Tuning an antibody against a peptidase inhibitor family I36 protein

One arginine stands out at this binding site, because both chains of the starting antibody Fv reach for it. It belongs to the target, a peptidase inhibitor family I36 protein from Actinomycetes. All structures and binding effects described here are computed, and none has been measured.

Target sequence: MRNRRMALGLVTSAAAAVALSSAGTAQAAPTGAADANGPSGCNNNVCVYTAYTGSGYQVWAEFDHSSVQDGHLDVWGPGLSRRSSPNGYWPAGHDTQRWSGQGDGQVCAEGWSRYGGQWHSVGLPCVTI

Starting antibody: VH: EVQLVESGGGLVQPGGSLRLSCATSGFTFSDYWMSWVRQAPGKGLVWIGEVEPDGDIVNYTPSLKDQFTISRDNAKNTLYLQMNSLRAEDTAVYYCTRIATGPNGGPIGYLDYWGQGTLVTVSS VL: DIQMTQSPSSLSASVGDRVTITCRASQDIRRKLNWYQQKPGKAPKLLIYYADSLQSGVPSRFSGSGSGTDFTFTISSLQPEDIATYYCQQYYRIPYTFGQGTKLEIK

Computed backbone of the complex, before any changes:
Amino acid sequence: MRNRRMALGLVTSAAAAVALSSAGTAQAAPTGAADANGPSGCNNNVCVYTAYTGSGYQVWAEFDHSSVQDGHLDVWGPGLSRRSSPNGYWPAGHDTQRWSGQGDGQVCAEGWSRYGGQWHSVGLPCVTI
Amino acid sequence: EVQLVESGGGLVQPGGSLRLSCATSGFTFSDYWMSWVRQAPGKGLVWIGEVEPDGDIVNYTPSLKDQFTISRDNAKNTLYLQMNSLRAEDTAVYYCTRIATGPNGGPIGYLDYWGQGTLVTVSS
Amino acid sequence: DIQMTQSPSSLSASVGDRVTITCRASQDIRRKLNWYQQKPGKAPKLLIYYADSLQSGVPSRFSGSGSGTDFTFTISSLQPEDIATYYCQQYYRIPYTFGQGTKLEIK
Repeated sequence: MRNRRMALGLVTSAAAAVALSSAGTAQAAPTGAADANGPSGCNNNVCVYTAYTGSGYQVWAEFDHSSVQDGHLDVWGPGLSRRSSPNGYWPAGHDTQRWSGQGDGQVCAEGWSRYGGQWHSVGLPCVTI
Repeated sequence: EVQLVESGGGLVQPGGSLRLSCATSGFTFSDYWMSWVRQAPGKGLVWIGEVEPDGDIVNYTPSLKDQFTISRDNAKNTLYLQMNSLRAEDTAVYYCTRIATGPNGGPIGYLDYWGQGTLVTVSS
Repeated sequence: DIQMTQSPSSLSASVGDRVTITCRASQDIRRKLNWYQQKPGKAPKLLIYYADSLQSGVPSRFSGSGSGTDFTFTISSLQPEDIATYYCQQYYRIPYTFGQGTKLEIK
């Protein structure tokens, strides 16, 4: 079960201070505290993980059981255009950085491995948030 | 040499607040996820939460998230734990820990260095 | 939350014995499991990560195995300095829970 937060009006109420000397740098307060685990899933050699936050979700991915000598992992989902991890050596079980998105829908990862001079998809798990 | 040194522990009354600090050295602090773990006297280890290298993502044990706030100051190489509304059950040694972190900034998930801990006693 | 159950809660063994401690997860955690050693009065120390990978500087008499829900930690030949409490920890899903610990004593 997905833990959902009514984050619509949840904005840090430091707004009164923003109108003063720091008003020229209207940067949103960081939000990323995970409140509950989201769904996760695996397909072939790729796993995708999610966690719910107060403002949306986090997503990350890994290669599941076989290290990838030259490759990377992509993720995408609601409020998050496709993001790619760096190319290189990826031991099995090593996670990508975490990315944040917002909204409901499908969150996916795709693992890519280069061998024989060609790129091969080695998995494309998707989960619904 | 990697060093993590907690401070700020002590005696506090129920309902009180306390802020713990963890001074770090011997590594590039801003490259690592960091974590807090506690241990009540004679009891096991309890994971409190973690914070990403740039401080934007913080994850907590859900039952503790309303009471504790983890933050970091990368300019000072210091990790913090703000504890509010303290109760007797929060009496514990609080450990600062470093999470093994890959070169791409992703956490590897194990706590490879621990501080000596600082004791917090919540008693009237 | 994923519960981690260690067995036994305590044990006594002689120097040179093979010691085995188990850790059971309440759900599949893949291989996302660590083992820590805590000597009396000291902070915990990482021994094994990812179920079976030995941390740098840890003696080879320590080993781990398992995947899914059942994991084993082994000391192949117990040494006097191995008196400690041993903890498993899953890092598959938050909160990253620890087992209750296994207290190891030397006879």

Numbering runs sequentially along each chain. The prefixes H: and L: mark the antibody's heavy and light chains, and target residues have no prefix.

The arginine, R98, rests against H:W33, forms a salt bridge with H:E50 and hydrogen bonds to L:Y96. In CDR-L1, L:R30 pairs with the acidic D64, and L:K32 with E62 and D95. CDR-L3 lies along N37 to S40, while CDR-H3 meets P86, W90 and H94. Each variant is compared with the running best, initially this starting design.

The first swap, P to R at position L:95 in CDR-L3, gives a better predicted binder. The proline has no lasting contact with the target, whereas arginine reaches the backbone of D35 with a hydrogen bond. The pose shifts, bringing L:R93 against Y49, L:I94 against A36 and H:I57 against R98, although L:Y92 loses its bond to S40. Both the new bond and the resettling may contribute. This variant becomes the running best.

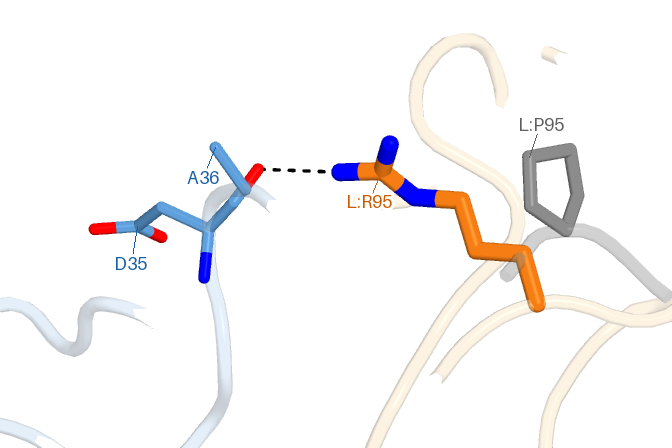
P to R at L:95 near D35 and A36, with the old binder laid onto the new pose, the old side chain gray, the new one orange and target residues blue. The close-ups each come from a single predicted structure, whose polar contacts are dashed; the text counts only contacts that most of the models share.

In CDR-H3, G to T at position H:106 is computed to be unfavorable. Glycine only grazes D95, T96 and Q97, while threonine presses against W90, D95 and T96, and the pose moves. Added contact need not help: the loop may depend on glycine's small size or flexible backbone. The glycine stays.

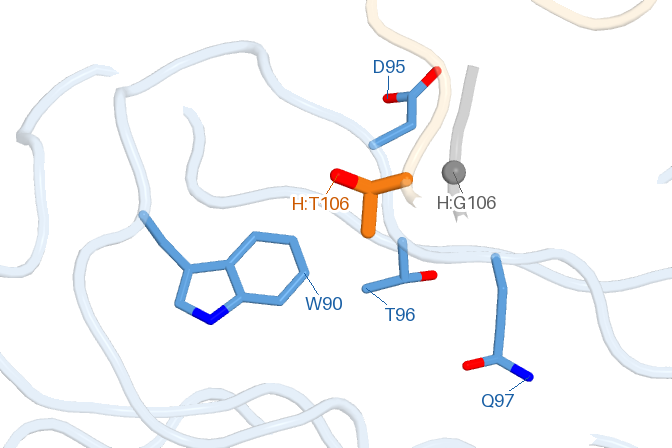
G to T at H:106, with target residues W90, D95, T96 and Q97.

Swapping R to D at position L:30 in CDR-L1 makes a much poorer predicted binder. The salt bridge to D64 gives way to a negative charge near both E62 and D64, so attraction probably turns into repulsion. Farther off, H:K65 loses its salt bridge with D35 and H:I57 leaves R98. The running best keeps its arginine.

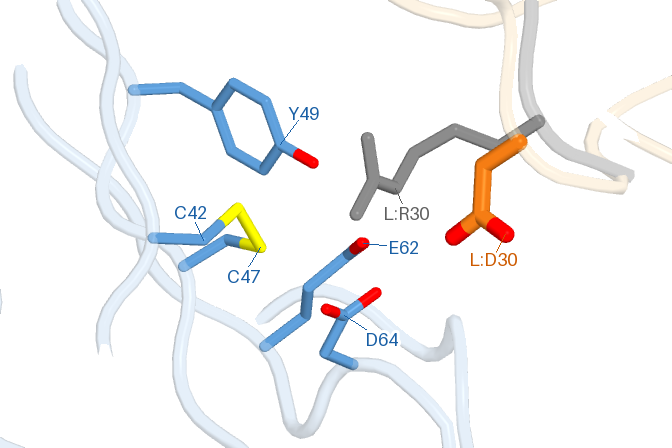
R to D at L:30, with target residues Y49, E62 and D64.

With R to L at position L:95, the variant is a poorer predicted binder. Leucine's side chain cannot donate a hydrogen bond to the D35 backbone and merely brushes A36 and N37. In the altered pose, L:R93 loses its bond to S40, and L:I94 no longer nestles against A36 and N37. This suggests that arginine offers something beyond the removal of proline, and it is retained.

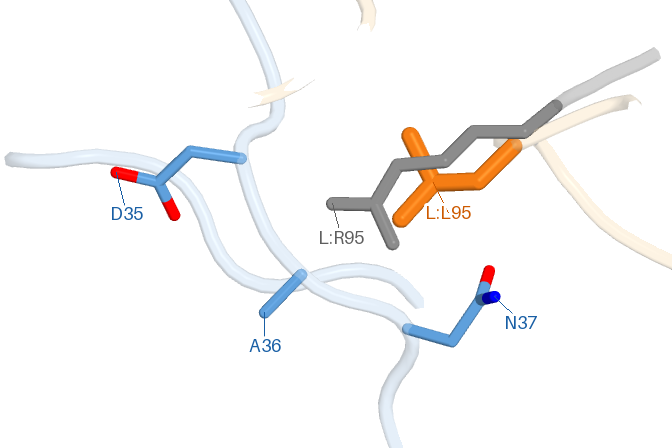
R to L at L:95, with target residues D35, A36 and N37.

The CDR-H3 swap P to F at position H:103 leaves predicted binding about the same. Proline makes no stable contact in the running best, while the phenyl ring lies against P86 and W90. The pose shifts and L:I94 parts from A51, so a gain in one loop may be offset in another. The swap is not carried forward.

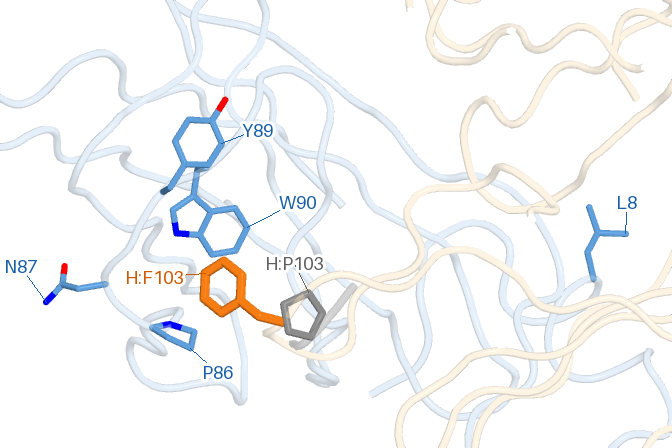
P to F at H:103, with target residues P86, N87, Y89 and W90.

In CDR-L3, R to F at position L:93 is computed to be strongly unfavorable. Arginine lies against N37 and Y49 while hydrogen bonding to S40 and the G38 backbone. Phenylalanine covers much the same surface without those bonds, and neighboring L:I94 loses its packing with A36 and N37. A bulky nonpolar ring seems ill suited to these polar groups, and the running best is unchanged.

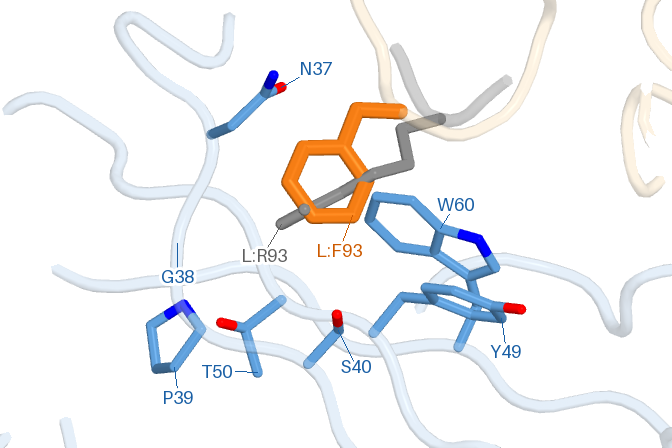
R to F at L:93, with target residues N37, G38, S40 and Y49.

Changing I to L at position H:108 in CDR-H3 yields a better predicted binder. Both side chains sit against H94, so the contacts do not explain the gain. Leucine branches one carbon farther from the backbone, which might allow a more comfortable fit. It joins L:R95 in the running best.

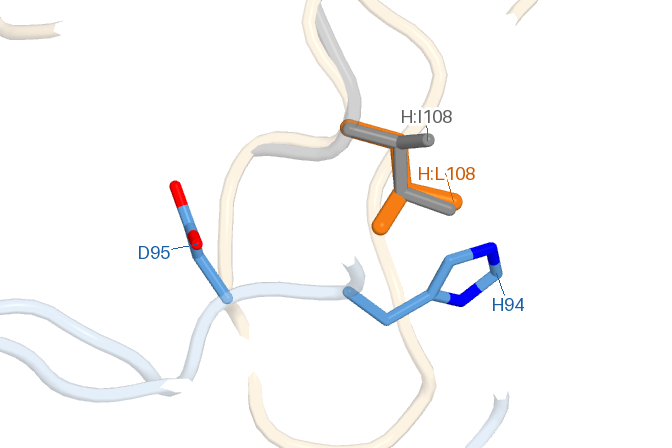
I to L at H:108, with target residues H94 and D95.

The variant with I to N at position L:94 in CDR-L3 is a far poorer predicted binder. Isoleucine fits among A34, A36, N37, A51 and W60, and its backbone hydrogen bonds to N37. Asparagine only skims N37, A51, W60 and R98, and L:K32 also loses a bond to the G93 backbone. The alanines and tryptophan make a largely nonpolar surface, which probably offers an amide little in return for shedding its water. Isoleucine stays.

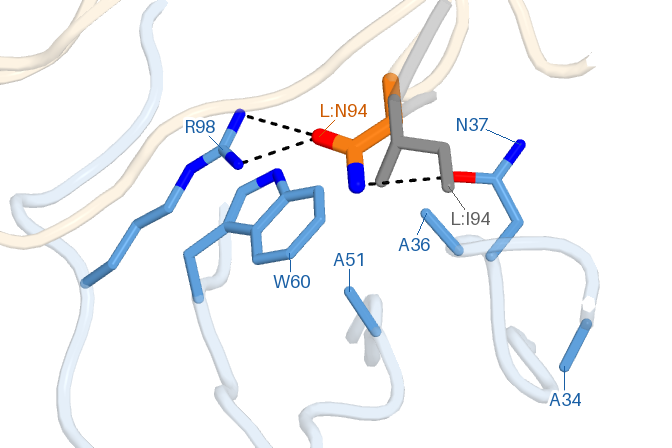
I to N at L:94, with target residues A34, A36, N37, A51 and W60.

Back in CDR-H3, N to G at position H:104 is computed to be strongly favorable. Asparagine leans on P86, W90 and T96, whereas glycine makes only glancing contact with P86 and Q97. The backbone bond from L:I94 to N37 also disappears. These losses do not account for the improvement, though glycine may relieve crowding or let the loop turn more easily. The swap enters the running best.

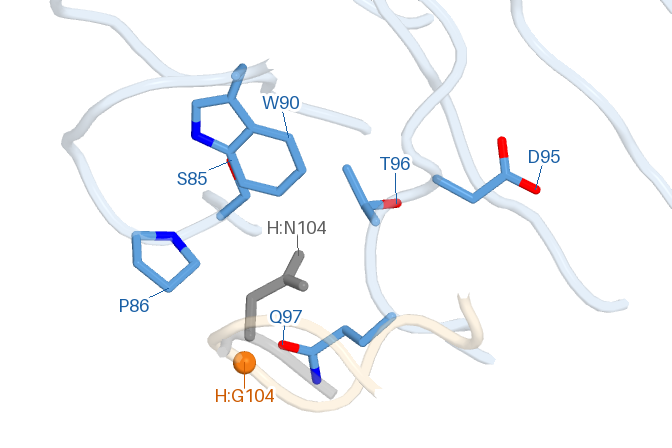
N to G at H:104, with target residues P86, W90, T96 and Q97.

Swapping R to G at position L:93 produces a poorer predicted binder and is not kept. By now the arginine also bonds to the T50 backbone and, through its own backbone, to R98. Glycine gives up the whole network, leaving faint contact with N37, W60 and R98. The pose changes, however, and L:Y92 bonds to S40, L:Y50 bonds to the D64 backbone and L:K32 meets Y49. These replacements may explain why the penalty is smaller than with phenylalanine.

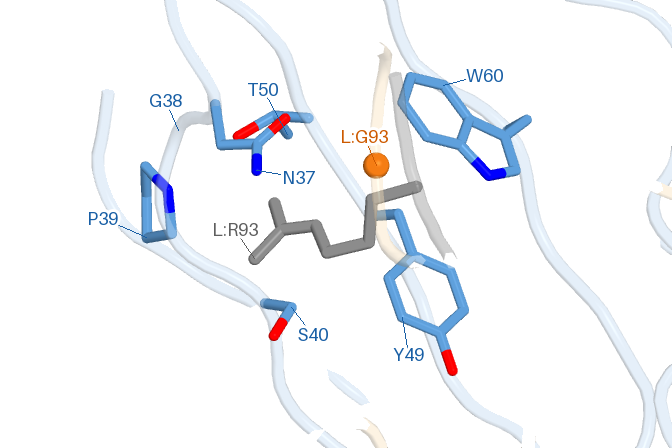
R to G at L:93, with target residues N37, G38, S40, Y49, T50 and W60.

The swap R to P at position L:93 is computed to be highly unfavorable. Proline still touches N37 and Y49 but makes none of arginine's hydrogen bonds. As with glycine, L:K32 and L:Y50 lose their bonds to the backbones of G93 and A92, and a new salt bridge between H:D56 and R4 does not compensate. Proline lacks a backbone NH, and its rigidity may also prevent the adjustment that glycine allows. Arginine remains in place.

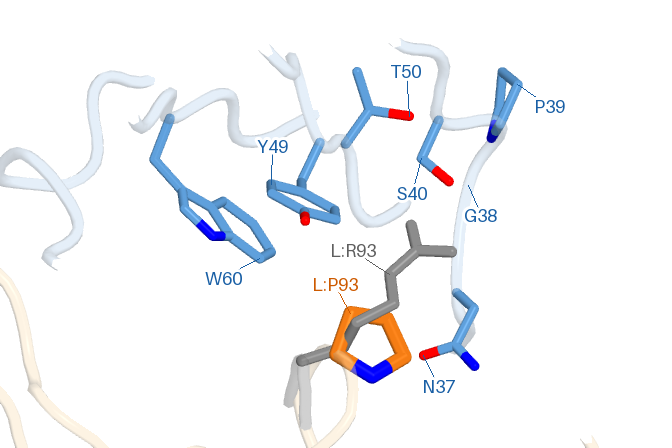
R to P at L:93, with target residues N37, G38, S40, Y49 and T50.

Together, G to T at position H:55 in CDR-H2 and P to R at position H:107 in CDR-H3 make a better predicted binder. Neither residue at H:55 holds a contact with the target. At H:107, proline lightly touches D95, T96 and R98, while arginine puts a positive charge near R98, normally a liability. The benefit may arise elsewhere: H:E52 gains a hydrogen bond to Q58, H:P103 settles on P86, and H:I57 moves from Q58 to G32. Against that, L:I94 leaves W60 and L:Y50 loses its bond to A92. Neither swap can be credited alone, and both join the running best.

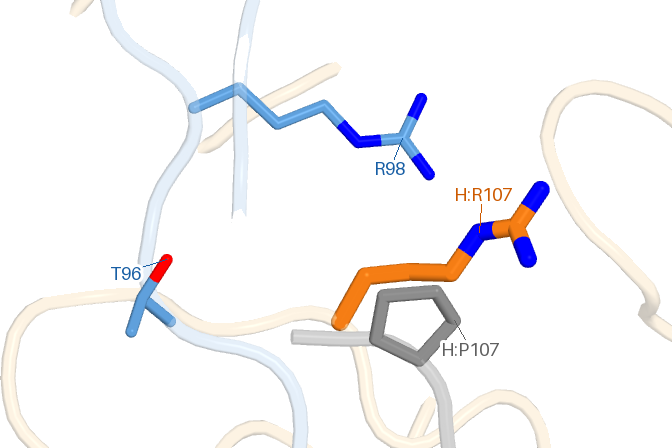
P to R at H:107, with target residues T96 and R98.

Changing L to Q at position H:108 is computed to be roughly neutral. Glutamine rests on H94 as leucine does, so this contact apparently does not require a purely nonpolar partner. Unlike isoleucine, neither branches at the first side-chain carbon, hinting that shape matters more here than polarity. The running best keeps leucine.

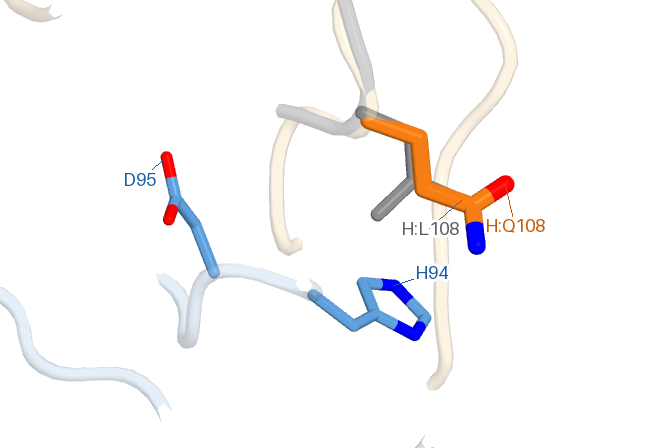
L to Q at H:108, with target residues H94 and D95.

Combining K to V at position L:32 with R to G at position L:95 gives a much poorer predicted binder. The lysine forms salt bridges with E62 and D95 and bonds to the G93 backbone, while the arginine bonds to the D35 backbone. The variant cannot be placed reliably on the target, so its new contacts are unknown. Losing polar anchors in both CDR-L1 and CDR-L3 is a plausible cause, but their shares cannot be separated. Neither swap is kept.

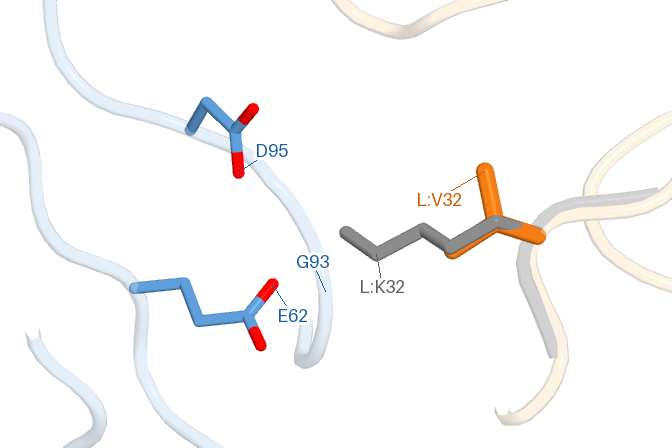
K to V at L:32 near E62, G93 and D95, with the variant laid onto the earlier design's pose.

The best design overall carries G to T at H:55, N to G at H:104, P to R at H:107, I to L at H:108 and P to R at L:95. It is a far better predicted binder than the start, and its interface is modelled with confidence.

Final antibody: VH: EVQLVESGGGLVQPGGSLRLSCATSGFTFSDYWMSWVRQAPGKGLVWIGEVEPDTDIVNYTPSLKDQFTISRDNAKNTLYLQMNSLRAEDTAVYYCTRIATGPGGGRLGYLDYWGQGTLVTVSS VL: DIQMTQSPSSLSASVGDRVTITCRASQDIRRKLNWYQQKPGKAPKLLIYYADSLQSGVPSRFSGSGSGTDFTFTISSLQPEDIATYYCQQYYRIRYTFGQGTKLEIK

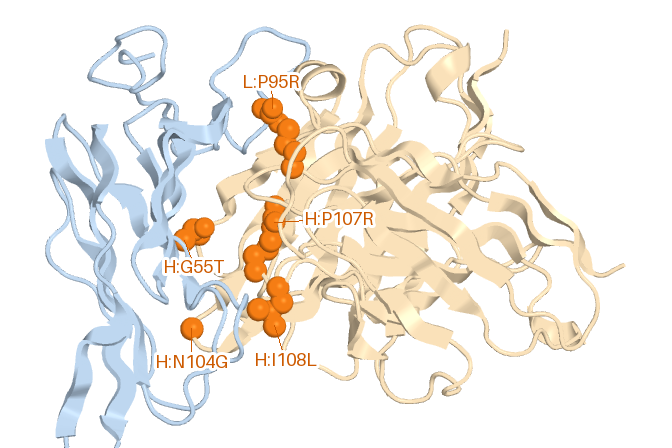
The whole final complex, with the target pale blue, the binder pale orange and side chains that differ from the start as orange spheres.

Against this target, the predictions favor a light chain that matches each patch chemically. They favor positive side chains at L:30 and probably L:32, facing E62, D64 and D95. In CDR-L3 they favor arginines at L:93 and L:95, bonding to S40 and the target's backbone, with a nonpolar isoleucine between them against A34 and A36. On the heavy chain, H:W33 on R98 and H:N59 on the A34 backbone appear in both the starting and final designs, though neither is tested by a swap.

In CDR-H3, the predictions favor glycine at H:104 and H:106, and leucine or glutamine at H:108 beside H94, while an aromatic ring at H:103 brings no clear gain. H:T55 and H:R107 are supported only as a pair. The predictions argue against a negative charge at L:30, a polar amide at L:94, extra bulk at H:104 or H:106, and any trade of the CDR-L3 arginines' hydrogen bonds for packing alone.